Changing a minibinder against a DUF1844 domain-containing protein

The target is a DUF1844 domain-containing protein from an Actinomycetota bacterium, possibly just one domain of it: MNMPNNSTTPQESEIDISEAAEALAETRQRLAEIPAEIVVVNHVMGLYELAAIHLSAQPPRLFEAALAIDAVACLVEGLEGRLGDEEATLKLALDNIRIAFVQIKDAMLKEEEETA

The starting design is a 77-residue minibinder: NLGMSLEEFIARFVIRIIKRKGLDPEQVKIFLAYFSLDTVYAILELLKQSGDGDDDELVETVEDYYEERLRRERRRQ

Predicted structure:
């Protein structure tokens, strides 16, 4: 490896491609060291948050929320027995947000009927 | 009904996973990247409110991540 001349500060834009690829590989390795079960659970919670964000909007974005809720349901129900210690908590969360969705939808439908 | 706000529920859930699985600072930041900045803030506030001195390193990690992400979002504006 040829040493840089007497410069003590290499430019960030001049970091070679093999150093960037090595940094990306190390980042991917750190993720891979987390059990997939736990990473998948974290992704399910991210989709749960997405659903909550759309339900909390003013006005609520029901079609967007429904998609996120359905994604959570697919993962929780489709991976039953495979989500480890947090599976029961995720089932409770799914039930709760389904109830919230129906309550908000019903409230919006009643409001629409009163103004129609 | 979970008996708490959705943000609080998510925050408590994520904190439990981090602690139960012993995630290190880099892994914690990977996990936090999945959530909105509001949820990250809720996590930070819950950790500060606990007053558990064992959480000082985790508080520092979450706070550093929150500030870094806040700076990135301001630059995009």
């Amino acid at each position: 490896m040829n040493m840089p001349n007497n410069s003590t500060t290499p430019q960030e834009s001049e970091i070679d491609i093999s150093e960037a690829a090595e940094a990306l590989a190390e980042t991917r390795q750190r993720l891979a060291e987390i059990p997939a079960e736990i990473v998948v659970v974290n992704h399910v919670m991210g989709l749960y948050e997405l659903a909550a964000i759309h339900l909390s909007a003013q006005p609520p974005r029901l079609f967007e929320a429904a998609l996120a809720i359905d994604a959570v349901a697919c993962l929780v129900e489709g991976l039953e027995g495979r989500l480890g210690d947090e599976e029961a908590t995720l089932k409770l969360a799914l039930d709760n947000i389904r109830i919230a969705f129906v309550q908000i939808k019903d409230a919006m439908l009643k409001e629409e009927e009163e103004t129609a | 009904n979970l008996g708490m706000s959705l943000e609080e529920f998510i925050a408590r859930f994520v904190i439990r996973i981090i602690k139960r699985k012993g995630l290190d600072p880099e892994q914690v930041k990977i996990f936090l990247a999945y959530f909105s900045l509001d949820t990250v803030y809720a996590i930070l506030e819950l950790l500060k409110q606990s007053g558990d001195g064992d959480d000082d390193e985790l508080v520092e990690t979450v706070e550093d991540y929150y500030e870094e992400r806040l700076r990135r979002e301001r630059r995009r504006q």

All structures here are predicted, and each change's effect on binding is computed from them rather than measured.

The binder's first helix lays L6, F9, I10 and F13 across a largely hydrophobic patch around target M45 and Y48, while its R16 and R20 pair with target E86. Its second helix covers target R30, I34 and N42, and the following loop reaches target E49. This is our first working design.

Problem: What does E26→A do in the binder's second helix?

Solution: The design ranks about the same, so E26 stays. Glutamate only grazes target R30, and alanine rests against it, suggesting little was there to lose.

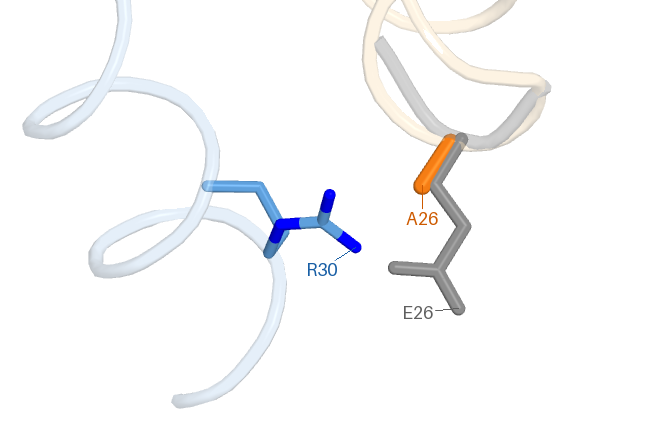
E26→A beside target R30, with the old side chain gray, the new one orange and target residues blue. Only one of the repeated predictions is pictured each time, with dashes for its possible hydrogen bonds; the description keeps to bonds found in a majority of the models.

Problem: How does Q27→E fare next door?

Solution: The ranking holds steady, and Q27 remains. Glutamate keeps glutamine's contact with target I34 and adds a salt bridge to target R30, perhaps offset by the cost of shedding water.

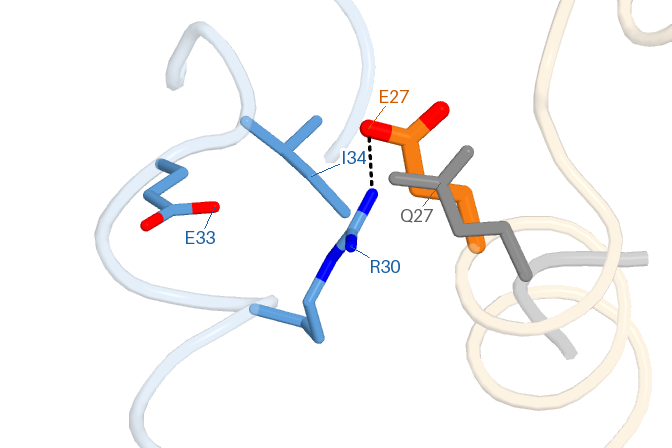
Q27→E with target R30, E33 and I34.

Problem: What about reversing a charge with E26→K?

Solution: It ranks level and is set aside. Lysine lies against target T27 and R30, where glutamate hardly reached R30. Meanwhile, binder K21 loses its salt bridge to target D85, and binder I30 leaves target L31.

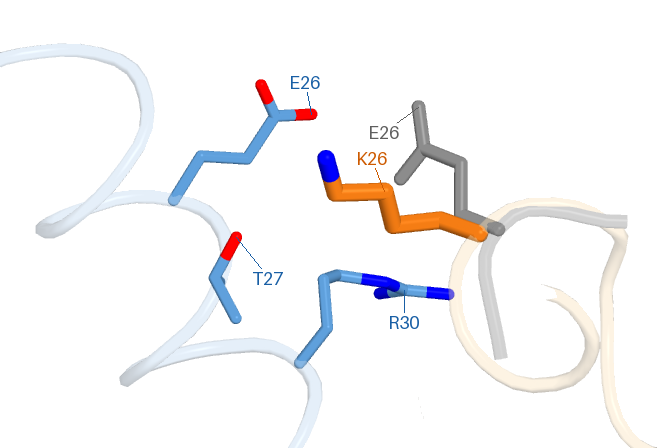
Binder E26→K near the target's own E26, T27 and R30.

Problem: What happens with N1→Q at the tip, I17→A in the first helix and F31→W in the second?

Solution: This design ranks far lower and is dropped. Originally, N1 brushes target N96, I17 touches target E86, and F31 nestles among target I34, I38, V39 and N42. The altered binder cannot be placed reliably, so contacts cannot identify the cause.

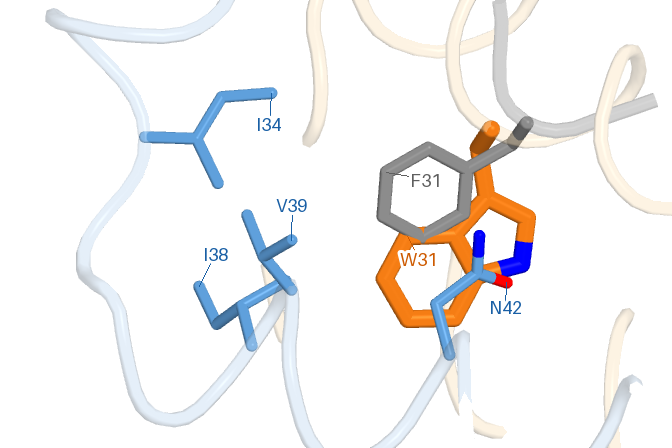
F31→W with target I34, I38, V39 and N42.

Problem: What does F35→Y do in the loop after the second helix?

Solution: It ranks higher and becomes the working design. The ring still covers target N42, M45, G46 and E49, and tyrosine adds hydrogen bonds to N42's backbone and side chain. These may help secure the loop in this version of the binder.

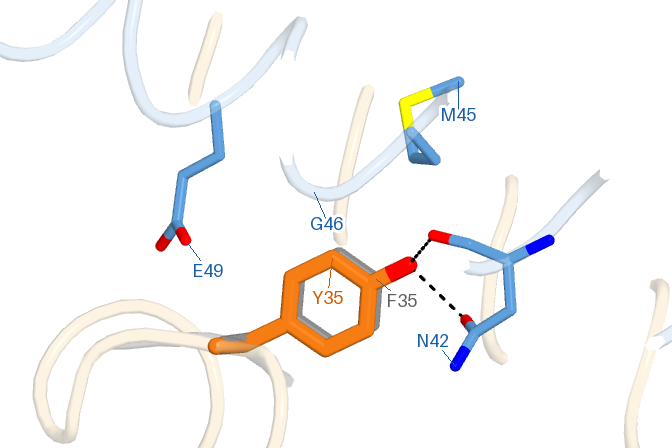
F35→Y against target N42, M45, G46 and E49.

Problem: And Y35→T at the same position?

Solution: The design ranks far lower, so Y35 stays. No dependable placement emerges to compare with tyrosine's contacts. Threonine also has a hydroxyl, but is probably too short to cover the surface around target M45 and G46.

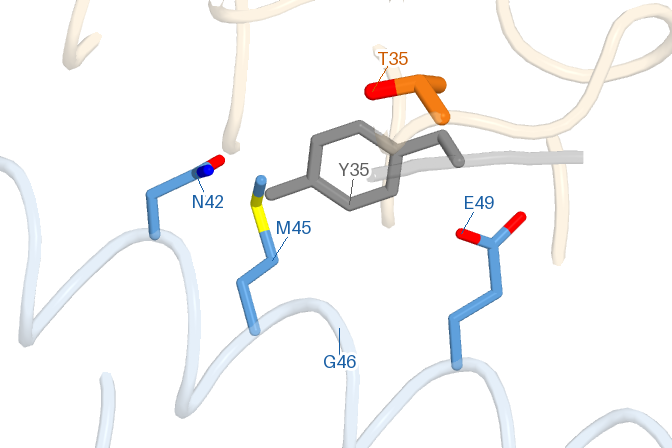
Y35→T with target N42, M45, G46 and E49.

Problem: How does Y34→N play out at the end of the second helix?

Solution: Ranking higher, it joins the working design. Tyrosine leans on target N42 and H43 and hydrogen-bonds to H43, whereas asparagine keeps only the bond. A compact side chain may suit this polar spot, though the contacts alone don't explain the gain.

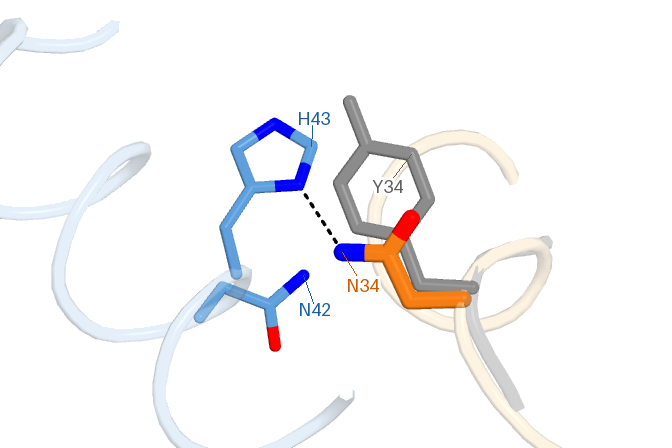
Y34→N beside target N42 and H43.

Problem: What comes of G3→L, I17→L and K21→N along the first helix?

Solution: Together they rank higher, and all are carried forward. Where glycine had no steady partner, L3 meets target S56 and forms a backbone hydrogen bond with it. Position 17 shifts from target E86 to I38, V41 and N42, plausibly better company for a hydrophobic side chain. N21 touches target I38 as lysine did, and binder E26 gains a salt bridge to target R30. No single change can take the credit.

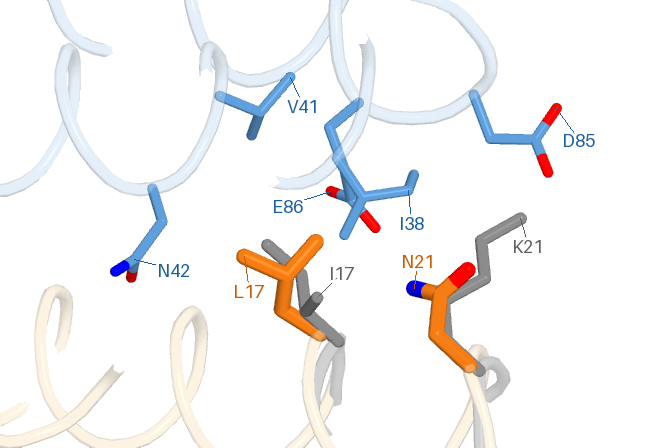
I17→L and K21→N with target I38, V41, N42, D85 and E86.

Problem: What if the first helix takes L6→N?

Solution: The rank is essentially unchanged, and L6 stays. Asparagine keeps leucine's contacts with target Y48 and A52 and adds a hydrogen bond to Y48. Binder L3 stops resting against target S56, possibly cancelling any benefit.

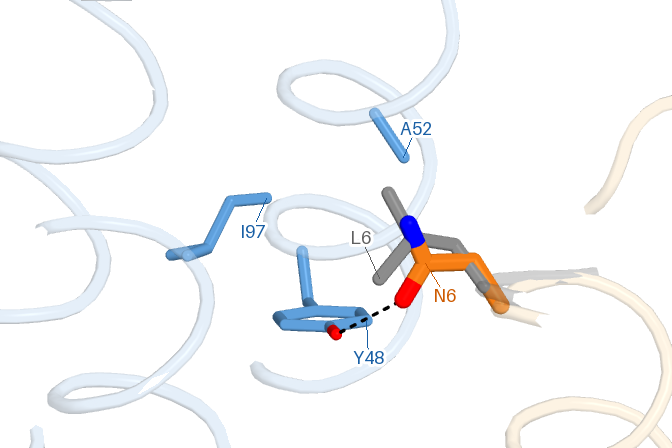
L6→N near target Y48, A52 and I97.

Problem: How about I10→F, one turn along?

Solution: It ranks lower and is not kept. Both side chains touch target M45, Y48 and E49, but binder L6 now loses target A52 and binder F9 loses target M45. The larger ring seems to crowd its neighbours away.

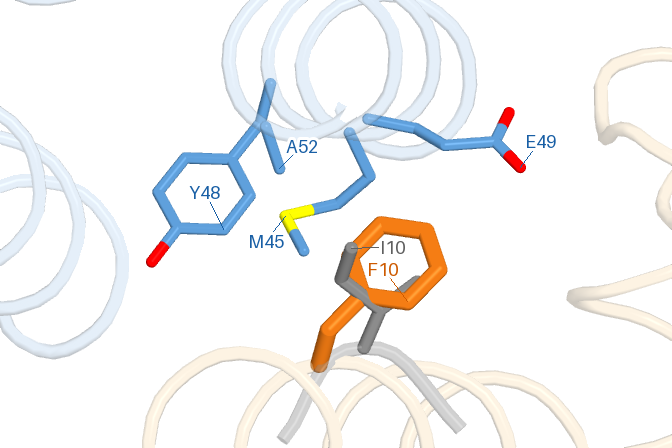
I10→F among target M45, Y48, E49 and A52.

Problem: What does R16→Q do further along that helix?

Solution: The two designs rank alike, leaving R16 in place. Its salt bridge to target E86 becomes a hydrogen bond, suggesting a neutral polar partner is enough here.

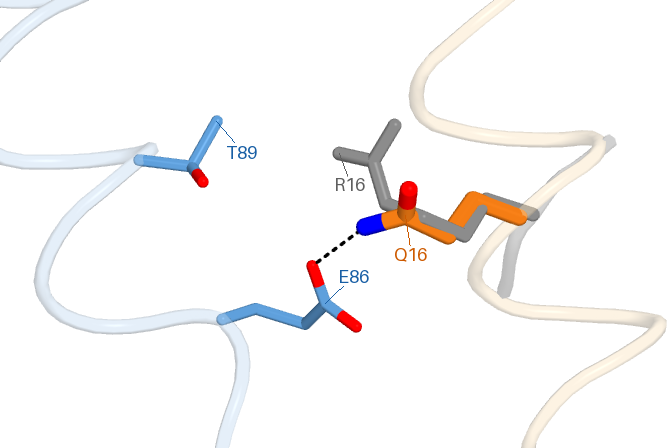
R16→Q with target E86 and T89.

Problem: What follows from F9→M and F13→L in the first helix, with I30→V in the second?

Solution: The result ranks far lower and is discarded. Position 9 keeps target Y48 and A93 but loses M45 and T89. Position 13 keeps target M45 and T89 but loses V41, E86 and L90. V30 only skims target L31, where isoleucine met T27, R30 and L31, and binder L6 loses target Y48. Thinner hydrophobic coverage is the likely collective cause.

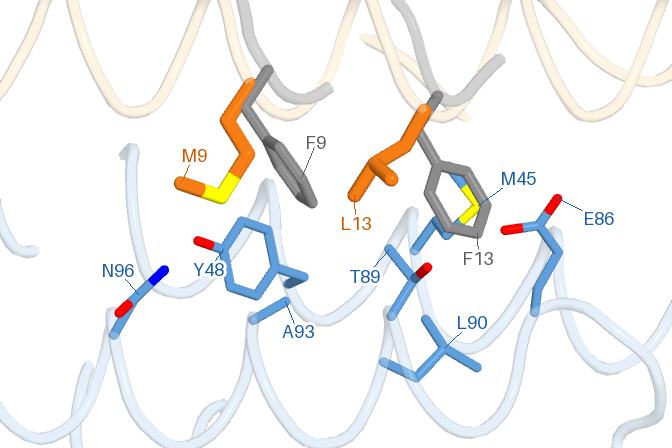
F13→L and F9→M with target M45, Y48, E86, T89, L90, A93 and N96.

Problem: Where does F31→T in the second helix land?

Solution: It ranks about level, and F31 is retained. Threonine gives up target I34, I38 and V39 but still touches N42 and keeps the backbone hydrogen bond to it, which may matter more than the ring. Binder N21 replaces binder L23 against target I34, and binder E26 loses its salt bridge.

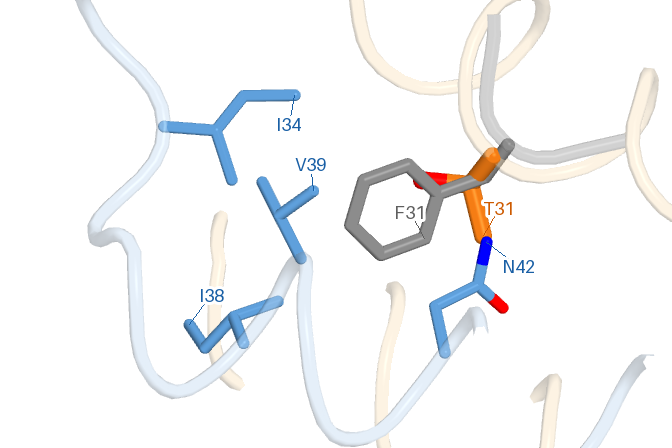
F31→T beside target I34, I38, V39 and N42.

Problem: What does Y35→F do in the loop now?

Solution: The ranking hardly moves, so Y35 remains. The hydrogen bonds to target N42 vanish while the ring's other contacts persist. The hydroxyl helped earlier, so its value apparently depends on the surrounding design.

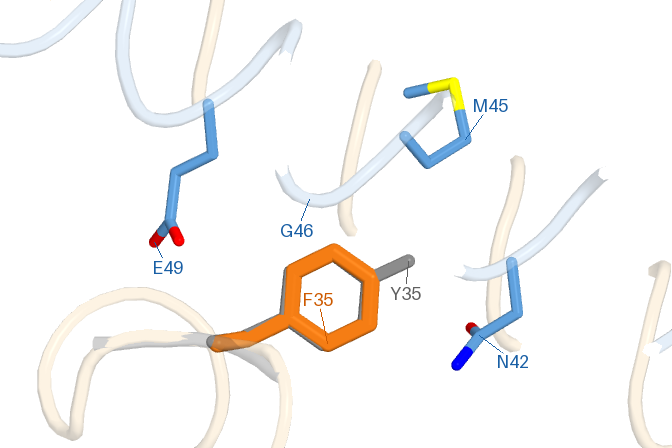
Y35→F against target N42, M45, G46 and E49.

Problem: How do F13→H in the first helix, N34→S in the second and S36→G in the loop fare?

Solution: They rank lower and are left out. Histidine hydrogen-bonds to target E86 but loses V41 and L90. Position 34 switches its hydrogen bond from target H43 to N42, and G36 keeps only the backbone bond to target E49. Binder L3 gains target A52 and I53, and binder L17 gains target E86, apparently without making up for those losses.

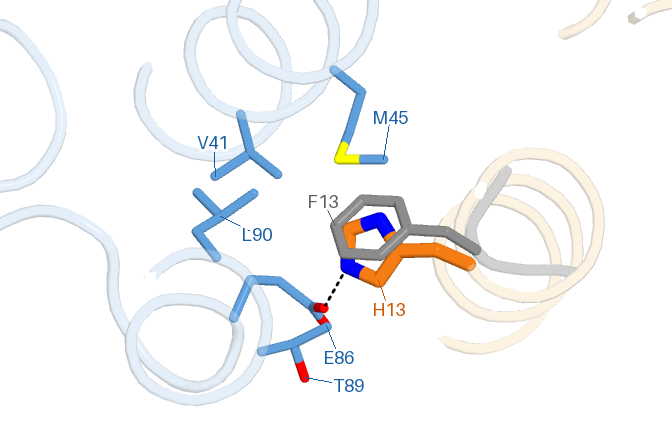
F13→H among target V41, M45, E86, T89 and L90.

Problem: What about R16→N in the first helix, with Y35→R and S36→T in the loop?

Solution: This combination ranks far lower and is not adopted. N16 trades the salt bridge to target E86 for a hydrogen bond. R35 keeps the hydrogen bonds to target N42, touches M45 and pairs with E49, but no longer covers G46. T36 keeps serine's bonds to target E49 and presses against it, while binder F31 loses its backbone bond to target N42. Losing that bond and the ring may matter, but neither is isolated.

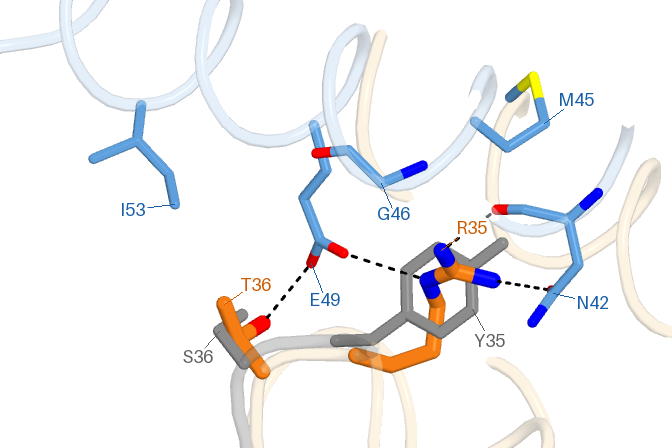
Y35→R and S36→T with target N42, M45, G46, E49 and I53.

Problem: What does L2→Q do at the start of the first helix?

Solution: It ranks much the same, and L2 stays. The side chain moves from target L55 to A100, and binder L6 picks up target I97, suggesting an adaptable edge.

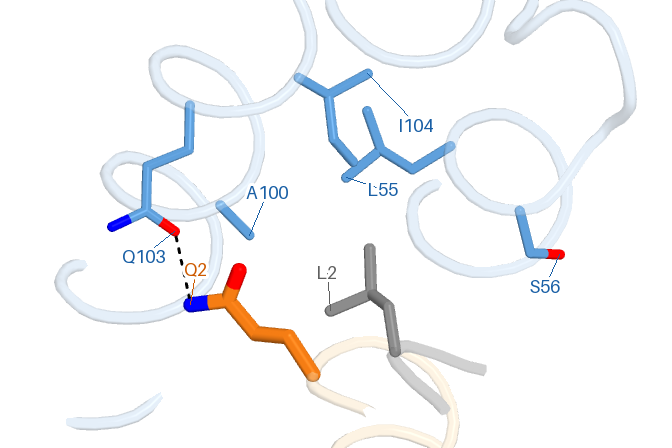
L2→Q near target L55, S56, A100, Q103 and I104.

The best design carries G3→L, I17→L, K21→N, Y34→N and F35→Y, ranks far higher than the start and has a confidently predicted interface: NLLMSLEEFIARFVIRLIKRNGLDPEQVKIFLANYSLDTVYAILELLKQSGDGDDDELVETVEDYYEERLRRERRRQ

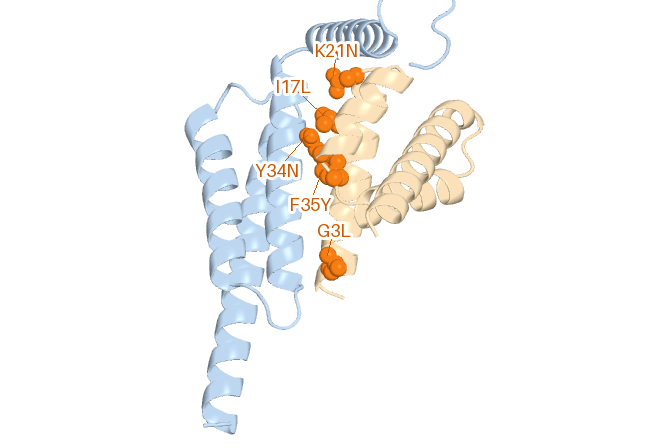
The final complex, with the target pale blue, the binder pale orange and side chains that differ from the start as orange spheres.

The predictions favor a binder with a hydrophobic face over target M45 and Y48: phenylalanines at 9 and 13, isoleucine rather than a ring at 10, and tyrosine or phenylalanine at 35 over target G46. Leucines at 3 and 17 with asparagine at 21 are favored as a set.

Around that face, the favored design pairs binder N34 with target H43, binder S36 and T39 with target E49, and binder R16 and R20 with target E86, while position 31 keeps a backbone hydrogen bond with target N42. Binder positions 2, 6, 16, 26, 27 and 31 tolerate the single changes tried, and extra polar bonds do not reliably raise the rank. The predictions argue against threonine at 35, and against combinations that strip the rings from 9, 13 or 35.